The site on endoribonuclease YbeY from Alphaproteobacteria posed a problem of mixed chemistry: its leucines, alanines and phenylalanines lay among glutamates, an aspartate and an arginine. Covering nonpolar surface is generally favorable, but taking water away from a charged group is costly unless a binder supplies a new partner. All structures and effects on binding described here were predicted by computation, and none was measured.

Target sequence: MIESLVEDEGWFEALPGLEGLVGDCLSAAASAEPALDREIALLFCDDAAIMELNSRFRGKDRPTNVLSFPSGQEKGFLGDIAIARETCLAEAADKNIPLRDHAAHLIIHGMLHLIGYDHETEGEAAVMERREAEILRAMGIAHPYGGE

Starting minibinder, 67 residues: MSKKKQIFYLTFRRGGDVSRFESESPLKLFAIFLRWLRATEDETDVSFTIRQINGLGQVVYEVVRRR

Here is the predicted structure of the unmutated complex.
């Protein structure tokens, strides 16, 4: 189960159908990684809010546009993910891809971090990126880094 | 292995009224904090306290914001 917390109203205008996208991301990710079939909180915020979160509750291996906060529990609540709108929009524009596709990628990236995927090394990064591509492909979203 | 839990607490004070929230999810409390911060932008008798309490009952993080 994933709970979406939309604290930046600009997300509704930027990404119509946001709730449906979140459901699709969870469904695809949990099919590939059953460990993700747990409670997740997903905060849709702005850059200012994510900067505050980063300074107070530092996560591991976070991009500037998404933070993951694993609970450390063996069952029940899995953890939190925060996604910043302005940075996500700018990155999608820079990559020349739909915001929907970029947001999906960031959500899945955050979910994989919650279950222990990492990209501290080149080997870890390659494994994580391949998994992201597999999940995105199942959603019909073009993979930004290439195939598997 | 012994189970550890970290519980987060948000206390919001407004003109003598006190609201308290707790969650295993710091971001749920942060979302409430942001919502109340915006809703009270032009008020002067409000304060917010966020605490993180470890599995030993100790306060390991605390932030106080007052307008």
């Amino acid at each position: 189960m994933i709970e979406s917390l939309v604290e930046d109203e600009g997300w509704f205008e930027a990404l119509p159908g946001l709730e449906g996208l979140v459901g699709d991301c969870l469904s695809a990710a949990a099919s590939a990684e059953p460990a993700l079939d747990r409670e997740i909180a997903l905060l849709f915020c702005d850059d200012a809010a994510i900067m505050e979160l980063n300074s107070r509750f530092r996560g591991k291996d976070r991009p500037t546009n998404v933070l993951s906060f694993p609970s450390g529990q063996e069952k029940g609540f899995l953890g939190d993910i925060a996604i910043a709108r302005e940075t996500c929009l700018a990155e999608a524009a820079d990559k020349n891809i739909p915001l929907r596709d970029h947001a999906a990628h960031l959500i899945i990236h955050g979910m994989l971090h919650l279950i222990g995927y990492d990209h501290e090394t080149e080997g870890e990064a390659a494994v994580m990126e391949r998994r992201e591509a597999e999940i995105l492909r199942a959603m019909g979203i073009a993979h930004p880094y290439g195939g598997e | 292995m012994s189970k550890k839990k970290q519980i987060f607490y948000l206390t919001f004070r407004r003109g003598g009224d006190v609201s308290r929230f707790e969650s295993e999810s710091p971001l749920k409390l942060f979302a409430i904090f942001l919502r109340w911060l915006r809703a009270t932008e032009d008020e002067t008798d409000v304060s917010f306290t966020i605490r993180q309490i470890n599995g030993l009952g100790q306060v390991v993080y605390e932030v106080v914001r007052r307008r």

In the starting model, the binder's first helix and the loop before it lay across strands and a helical patch of the target, while binder strand residues met target Arg56 and Phe57. Each candidate was made from the parent, meaning the best design up to that point, and compared with it. All replacements were in the binder.

Leu34 to Ile with Arg35 to Ala was predicted to impair binding. In the parent's helix, Leu34 rested against target Glu7 and Arg35 only grazed it. The candidate could not be placed reliably on the target, so its contacts offered no explanation, although isoleucine, which branches close to the backbone, generally suits a helix less well than leucine.

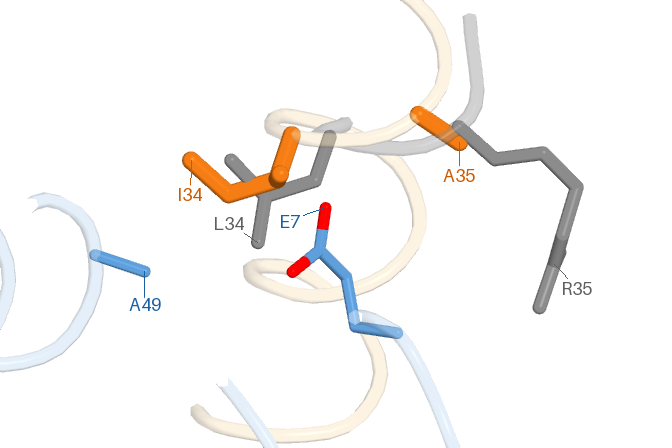
Leu34 to Ile and Arg35 to Ala near target Glu7 and Ala49, with old side chains gray, new ones orange and target residues blue. In every panel, a dashed line is a polar contact in that particular model; a bond that most other predictions lack is treated as absent in the text.

Ser25 to Gln with Phe30 to Leu gave a large predicted loss. Ser25, in the loop, had hydrogen-bonded to target Asp80 and touched Phe77, while binder Phe30 had covered target Ala49, Glu52 and Leu53. No dependable binding arrangement emerged. Either the longer loop side chain or the missing aromatic ring could have been responsible.

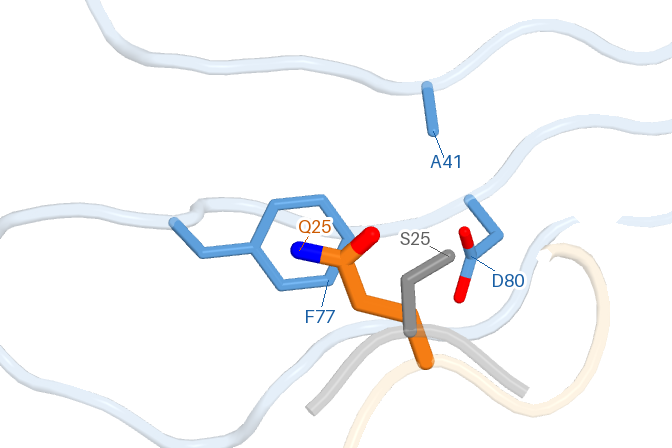
Ser25 to Gln, with target Ala41, Phe77 and Asp80.

The candidate carrying Ala31 to Tyr and Arg65 to Glu ranked about level with the parent and was not kept. Tyr31 spread over target Leu5, Glu7 and Leu43, where alanine had made little contact, and Glu65 turned a like-charge approach to target Arg56 into a salt bridge. Losses elsewhere, including binder Arg38's hydrogen bond to the target Glu7 backbone, may have offset these additions.

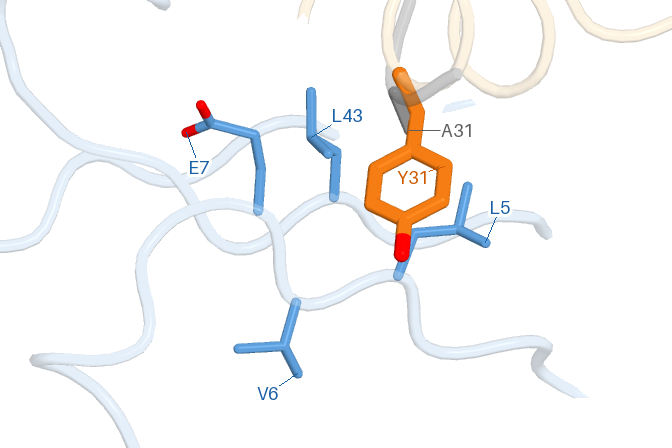
Ala31 to Tyr, with target Leu5, Val6, Glu7 and Leu43.

Pro26 to Tyr was predicted to improve binding greatly, and this candidate became the parent. Proline, at the start of the helix, had simply leaned on target Asp80. Tyrosine reached target Leu53 and Phe57, and the backbones of binder residues 26 and 27 now hydrogen-bonded to Asp80, although binder Arg38 lost its bond to the target Glu7 backbone. The benefit probably came both from covering nonpolar surface and from supplying a backbone NH, which proline lacks. The free NH groups in a helix's first turn are natural partners for a carboxylate.

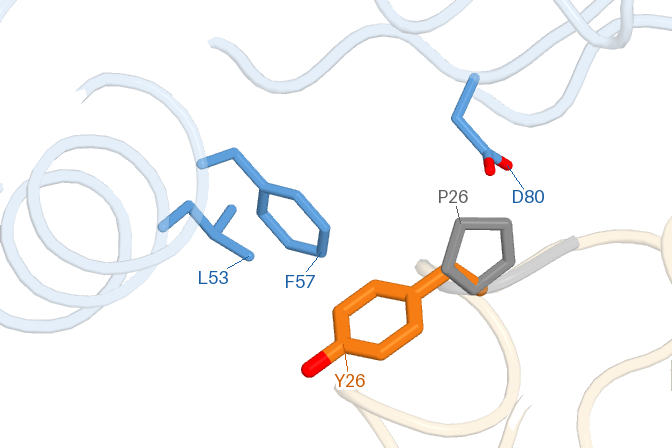
Pro26 to Tyr, with target Leu53, Phe57 and Asp80.

Combining Ser25 to Met with Leu27 to Tyr made a far poorer predicted binder. Leu27 had sat among target Leu43, Leu53, Phe69, Asp80, Ile81 and Ala82, a largely nonpolar hollow that might accommodate a tyrosine hydroxyl badly. Methionine also could not reproduce serine's side-chain hydrogen bonding. Both explanations remained tentative, because the candidate's placement was uncertain.

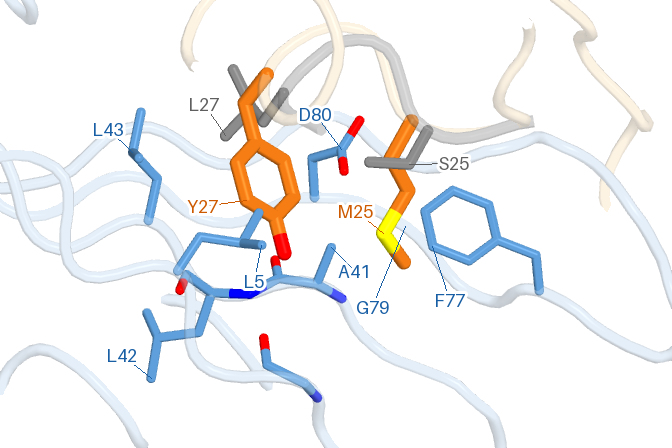
Leu27 to Tyr and Ser25 to Met laid onto the parent's pose, with target residues including Ala41, Leu43, Phe77 and Asp80.

Ser25 to Asn, made alone, ranked far lower and yielded no trustworthy model of the complex. Asparagine can form hydrogen bonds, so polarity was evidently not enough. Together with the glutamine and methionine candidates, this suggested that the space beside target Phe77 and Asp80 suited a small side chain with a closely positioned hydroxyl.

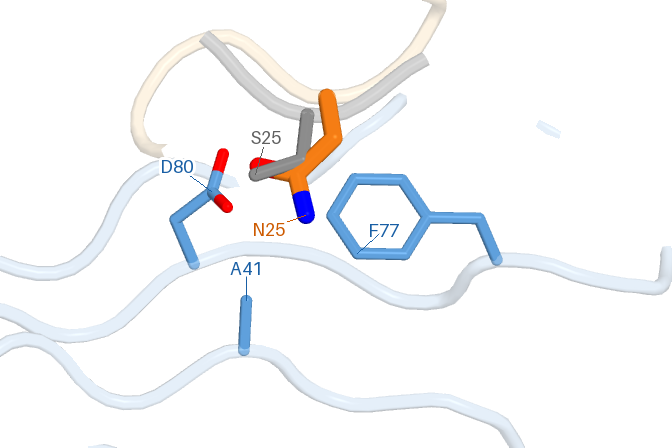
Ser25 to Asn, with target Ala41, Phe77 and Asp80.

Phe12 to Ile with Tyr61 to Phe brought a predicted gain, and both strand replacements were carried forward. Position 12 had no persistent contact with the target in either form, and Phe61 lay against target Arg56 and Phe57 as tyrosine had. New contacts appeared along the helix, between binder Ala31 and target Leu5 and Glu7, and between binder Leu34 and target Ala49. The helix may have settled differently, but neither replacement could be credited alone.

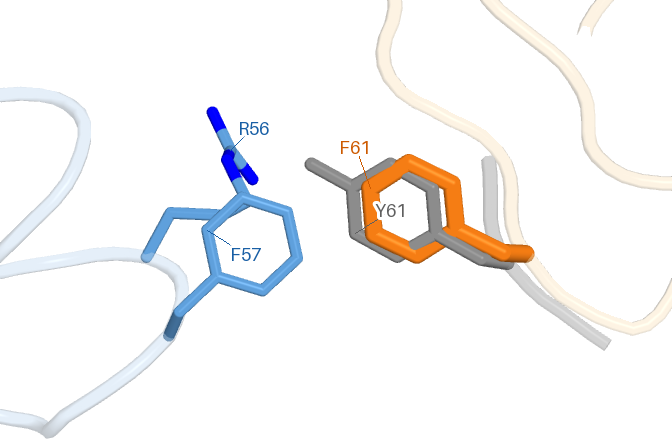
Tyr61 to Phe, with target Arg56 and Phe57.

With Ala31 to Ser and Leu34 to Ser, the candidate was predicted to bind much more weakly. Ser31 gained a hydrogen bond to target Glu7 but left Leu5, while Ser34 lost target Ala49 and scarcely reached Glu7. The backbone bond from binder Leu27 to target Asp80 was among the other losses. A new polar contact apparently could not make up for the nonpolar packing on this helix face.

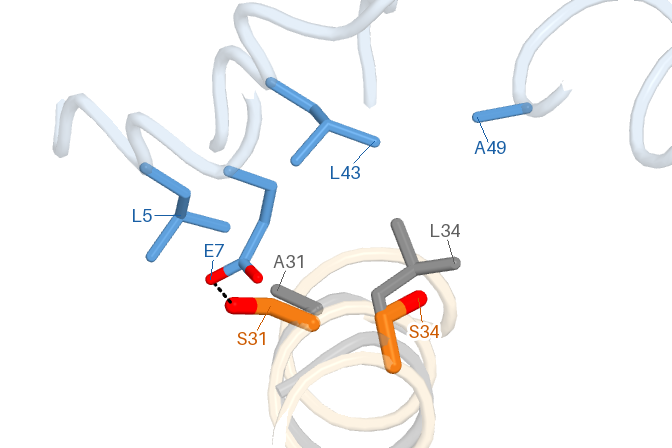
Ala31 to Ser and Leu34 to Ser, with target Leu5, Glu7, Leu43 and Ala49.

Glu24 to Met with Phe61 to Leu left predicted binding essentially unchanged, and the parent stayed. In the loop, methionine still touched target Gln73 and Phe77 but lacked glutamate's hydrogen bond to Gln73. Leu61 kept target Phe57 and gave up Arg56. Neither lost contact seemed essential, unless opposing effects had cancelled.

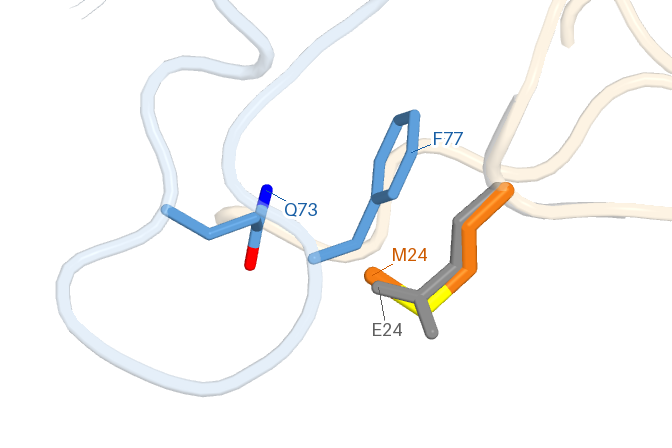
Glu24 to Met, with target Gln73 and Phe77.

Phe33 to Glu with Phe61 to Tyr produced a better predicted binder, which became the parent. On the helix, Phe33 had only brushed target Glu52, whereas Glu33 formed a salt bridge with target Arg56. The restored Tyr61 touched target Phe57 but not Arg56, which now hydrogen-bonded to binder Tyr26 and lay against binder Phe30. Giving the arginine an acidic partner and closer neighbors plausibly explained the gain, though the replacements were not tested separately.

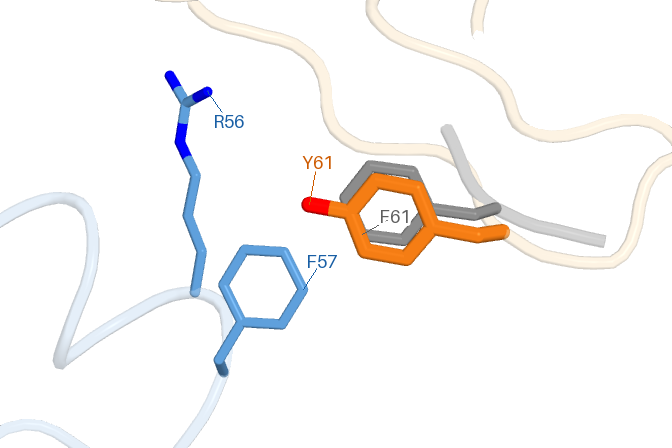
Phe61 to Tyr, with target Arg56 and Phe57.

A predicted loss followed Tyr61 to Trp with Val63 to Asp. Tryptophan still met target Phe57, and aspartate kept valine's contact with target Arg56 while adding a salt bridge. Binder Arg65, however, no longer nestled against target Glu52. The new bridge may have been worth little with binder Glu33 already serving that arginine, and aspartate generally favors a strand less than valine does. The larger ring could also have contributed.

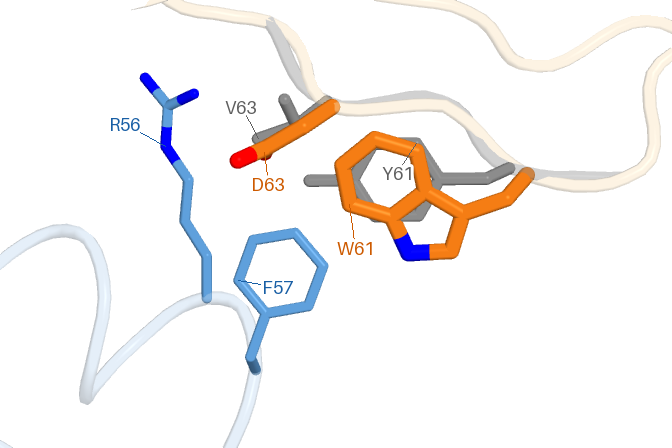
Val63 to Asp and Tyr61 to Trp, with target Arg56 and Phe57.

Leu27 to Val made little difference to predicted binding and was not adopted. Valine retained target Leu43, Phe69 and Asp80, including the backbone hydrogen bond, and picked up Ala41 while losing Leu53, Ile81 and Ala82. The hollow thus appeared to tolerate a smaller aliphatic side chain.

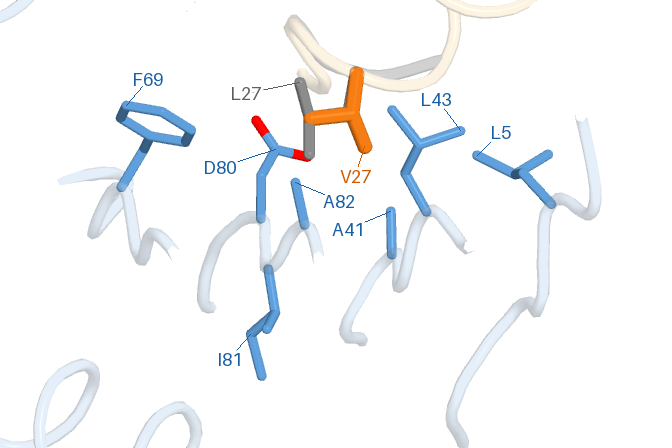
Leu27 to Val, with target residues including Ala41, Leu43, Phe69 and Asp80.

Lys5 to Gln with Arg65 to Lys ranked about the same as the parent, which was retained. Loop position 5 only skimmed target Gln73 in both forms. Arg65 had formed a salt bridge with target Glu52 while lying near the positive Arg56, and lysine hardly reached either. An attraction and a repulsion may have been removed together.

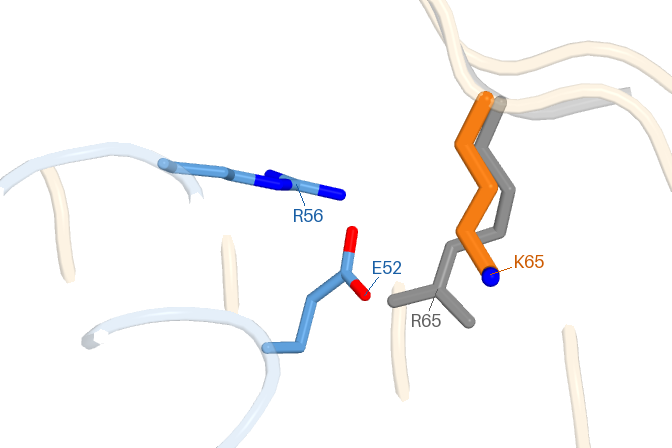
Arg65 to Lys, with target Glu52 and Arg56.

Arg38 to Lys gave neither a clear predicted gain nor a loss, and was not carried forward. From the helix, arginine had engaged both the backbone and the carboxylate of target Glu7. Lysine paired with target Glu9 instead, and binder Arg65 lost its bridge to target Glu52. This acidic stretch seemed to offer a positive side chain alternative partners.

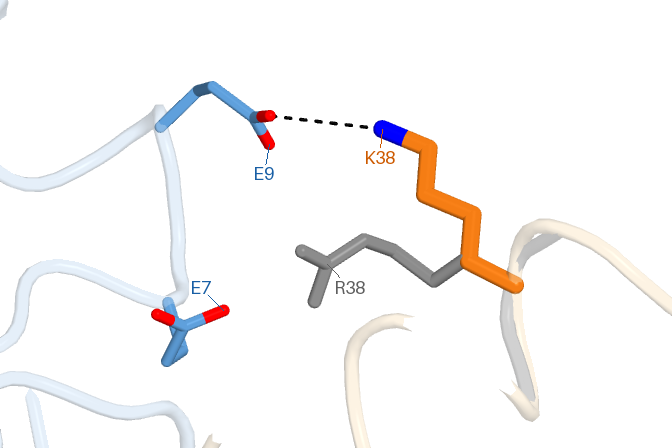
Arg38 to Lys, with target Glu7 and Glu9.

Tyr26 to Lys with Arg65 to Glu was predicted to impair binding severely. Lys26 kept the backbone bond to target Asp80 and touched Phe57 and Phe69, but lost Leu53 and the hydrogen bond to Arg56. Glu65 bridged to target Arg56 at the price of approaching the negative Glu52. Since Glu65 had appeared earlier in a neutral pair, suspicion fell mainly on the missing tyrosine, though this candidate did not isolate it.

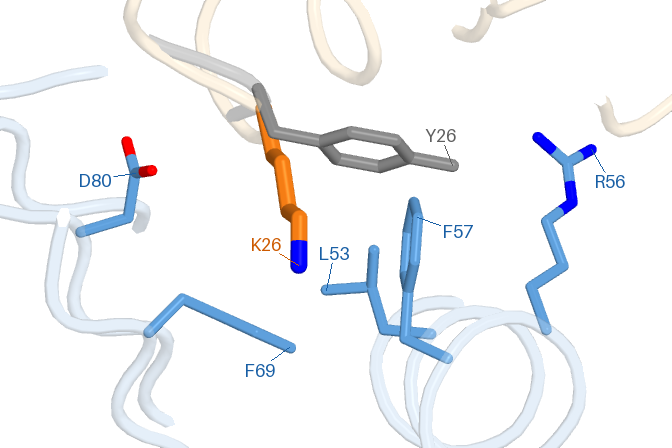
Tyr26 to Lys, with target Leu53, Arg56, Phe57, Phe69 and Asp80.

The candidate with Lys28 to Arg and Glu33 to Ser ranked lower. Arg28 preserved the salt bridge to target Glu3 but not lysine's packing against Glu3, Leu5 and Ala41. Ser33 made no lasting contact, so its position's bridge to target Arg56 vanished, as did binder Phe30's contact with that arginine. Either helix replacement could have accounted for the decline.

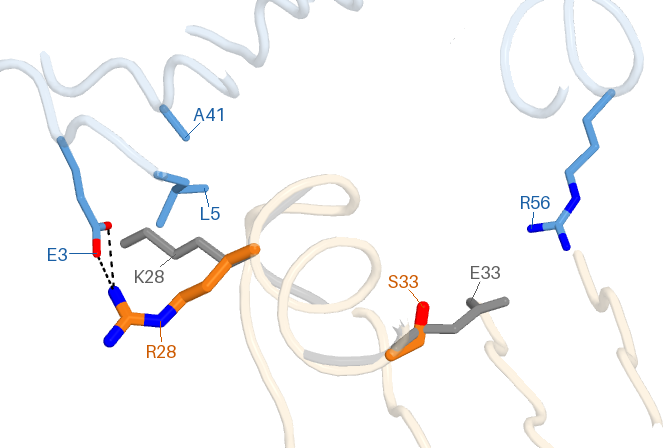
Lys28 to Arg and Glu33 to Ser, with target Glu3, Leu5, Ala41 and Arg56.

Ala39 to Leu with Tyr61 to Trp made a poorer predicted binder. Helix position 39 had no consistent target contact before or after, and tryptophan met target Phe57 as tyrosine had. Binder Glu33 now lay near the like-charged target Glu52, against which binder Arg65 lost its packing. Both Trp61 candidates shared that loss and ranked lower, hinting that the bulky ring disturbed its surroundings.

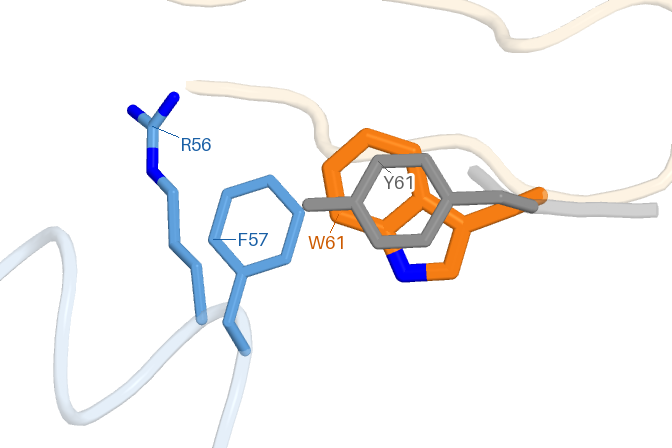
Tyr61 to Trp, with target Arg56 and Phe57.

Lys3 to Leu with Leu27 to Trp resulted in a predicted loss. Loop position 3 did not steadily engage the target in either form. Trp27 kept leucine's neighbors and added target Phe57 and Leu67, but lost the backbone bond to Asp80. Binder Phe30 also parted from target Leu43, and binder Leu34 from target Glu7 and Ala49. The large ring may have propped the helix away from the surface.

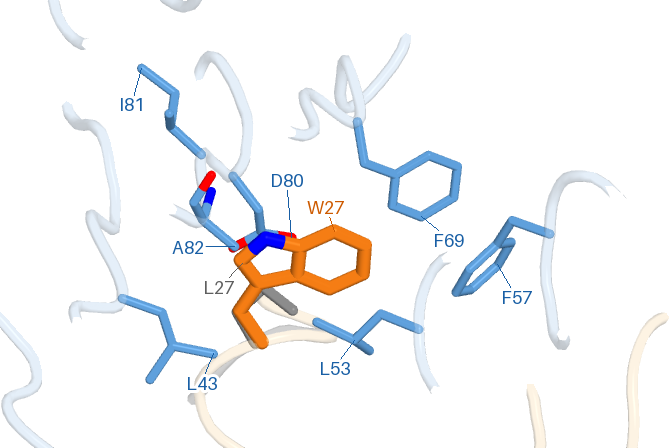
Leu27 to Trp, with target residues including Leu43, Leu53, Phe57, Phe69 and Asp80.

The best design overall was the candidate that introduced Glu33 and restored Tyr61. It differed from the start by Phe12 to Ile, Pro26 to Tyr and Phe33 to Glu, ranked far higher, and had a confidently predicted interface.

Final sequence: MSKKKQIFYLTIRRGGDVSRFESESYLKLFAIELRWLRATEDETDVSFTIRQINGLGQVVYEVVRRR

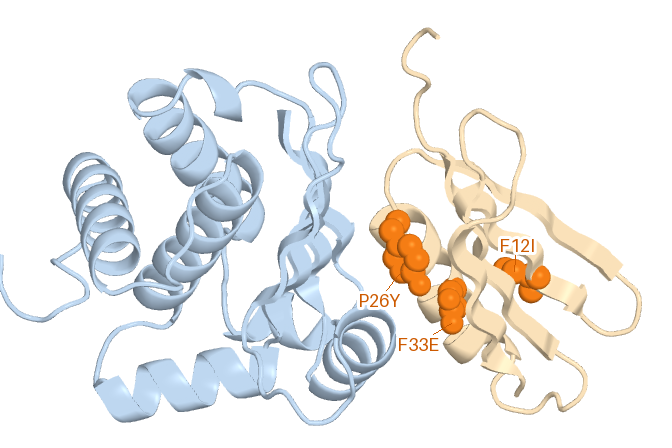
The whole final complex, with the target pale blue, the binder pale orange and side chains that differ from the start as orange spheres.

The predictions favored a binder with the start of its helix seated on target Asp80, held by a small Ser25 and the backbones of residues 26 and 27. Tyrosine at 26, covering target Leu53 and Phe57, gave the only gain traced to a single replacement. Position 27 accepted leucine or valine, and the best design continued this nonpolar face through Phe30, Ala31 and Leu34. Around it, the favored arrangement paired binder Lys28 with target Glu3, binder Glu33 with target Arg56, and arginine or lysine at 38 with target Glu7 or Glu9. Tyrosine, phenylalanine and leucine all appeared workable at binder position 61, against target Phe57.

The predictions argued against larger side chains at binder position 25 and proline at 26. On the less direct evidence of paired replacements, they also disfavored lysine at 26, large aromatics at 27, serines at 31 and 34, and tryptophan at 61. Added contacts or salt bridges did not by themselves ensure tighter predicted binding, particularly when existing packing or the backbone bonding to target Asp80 was lost.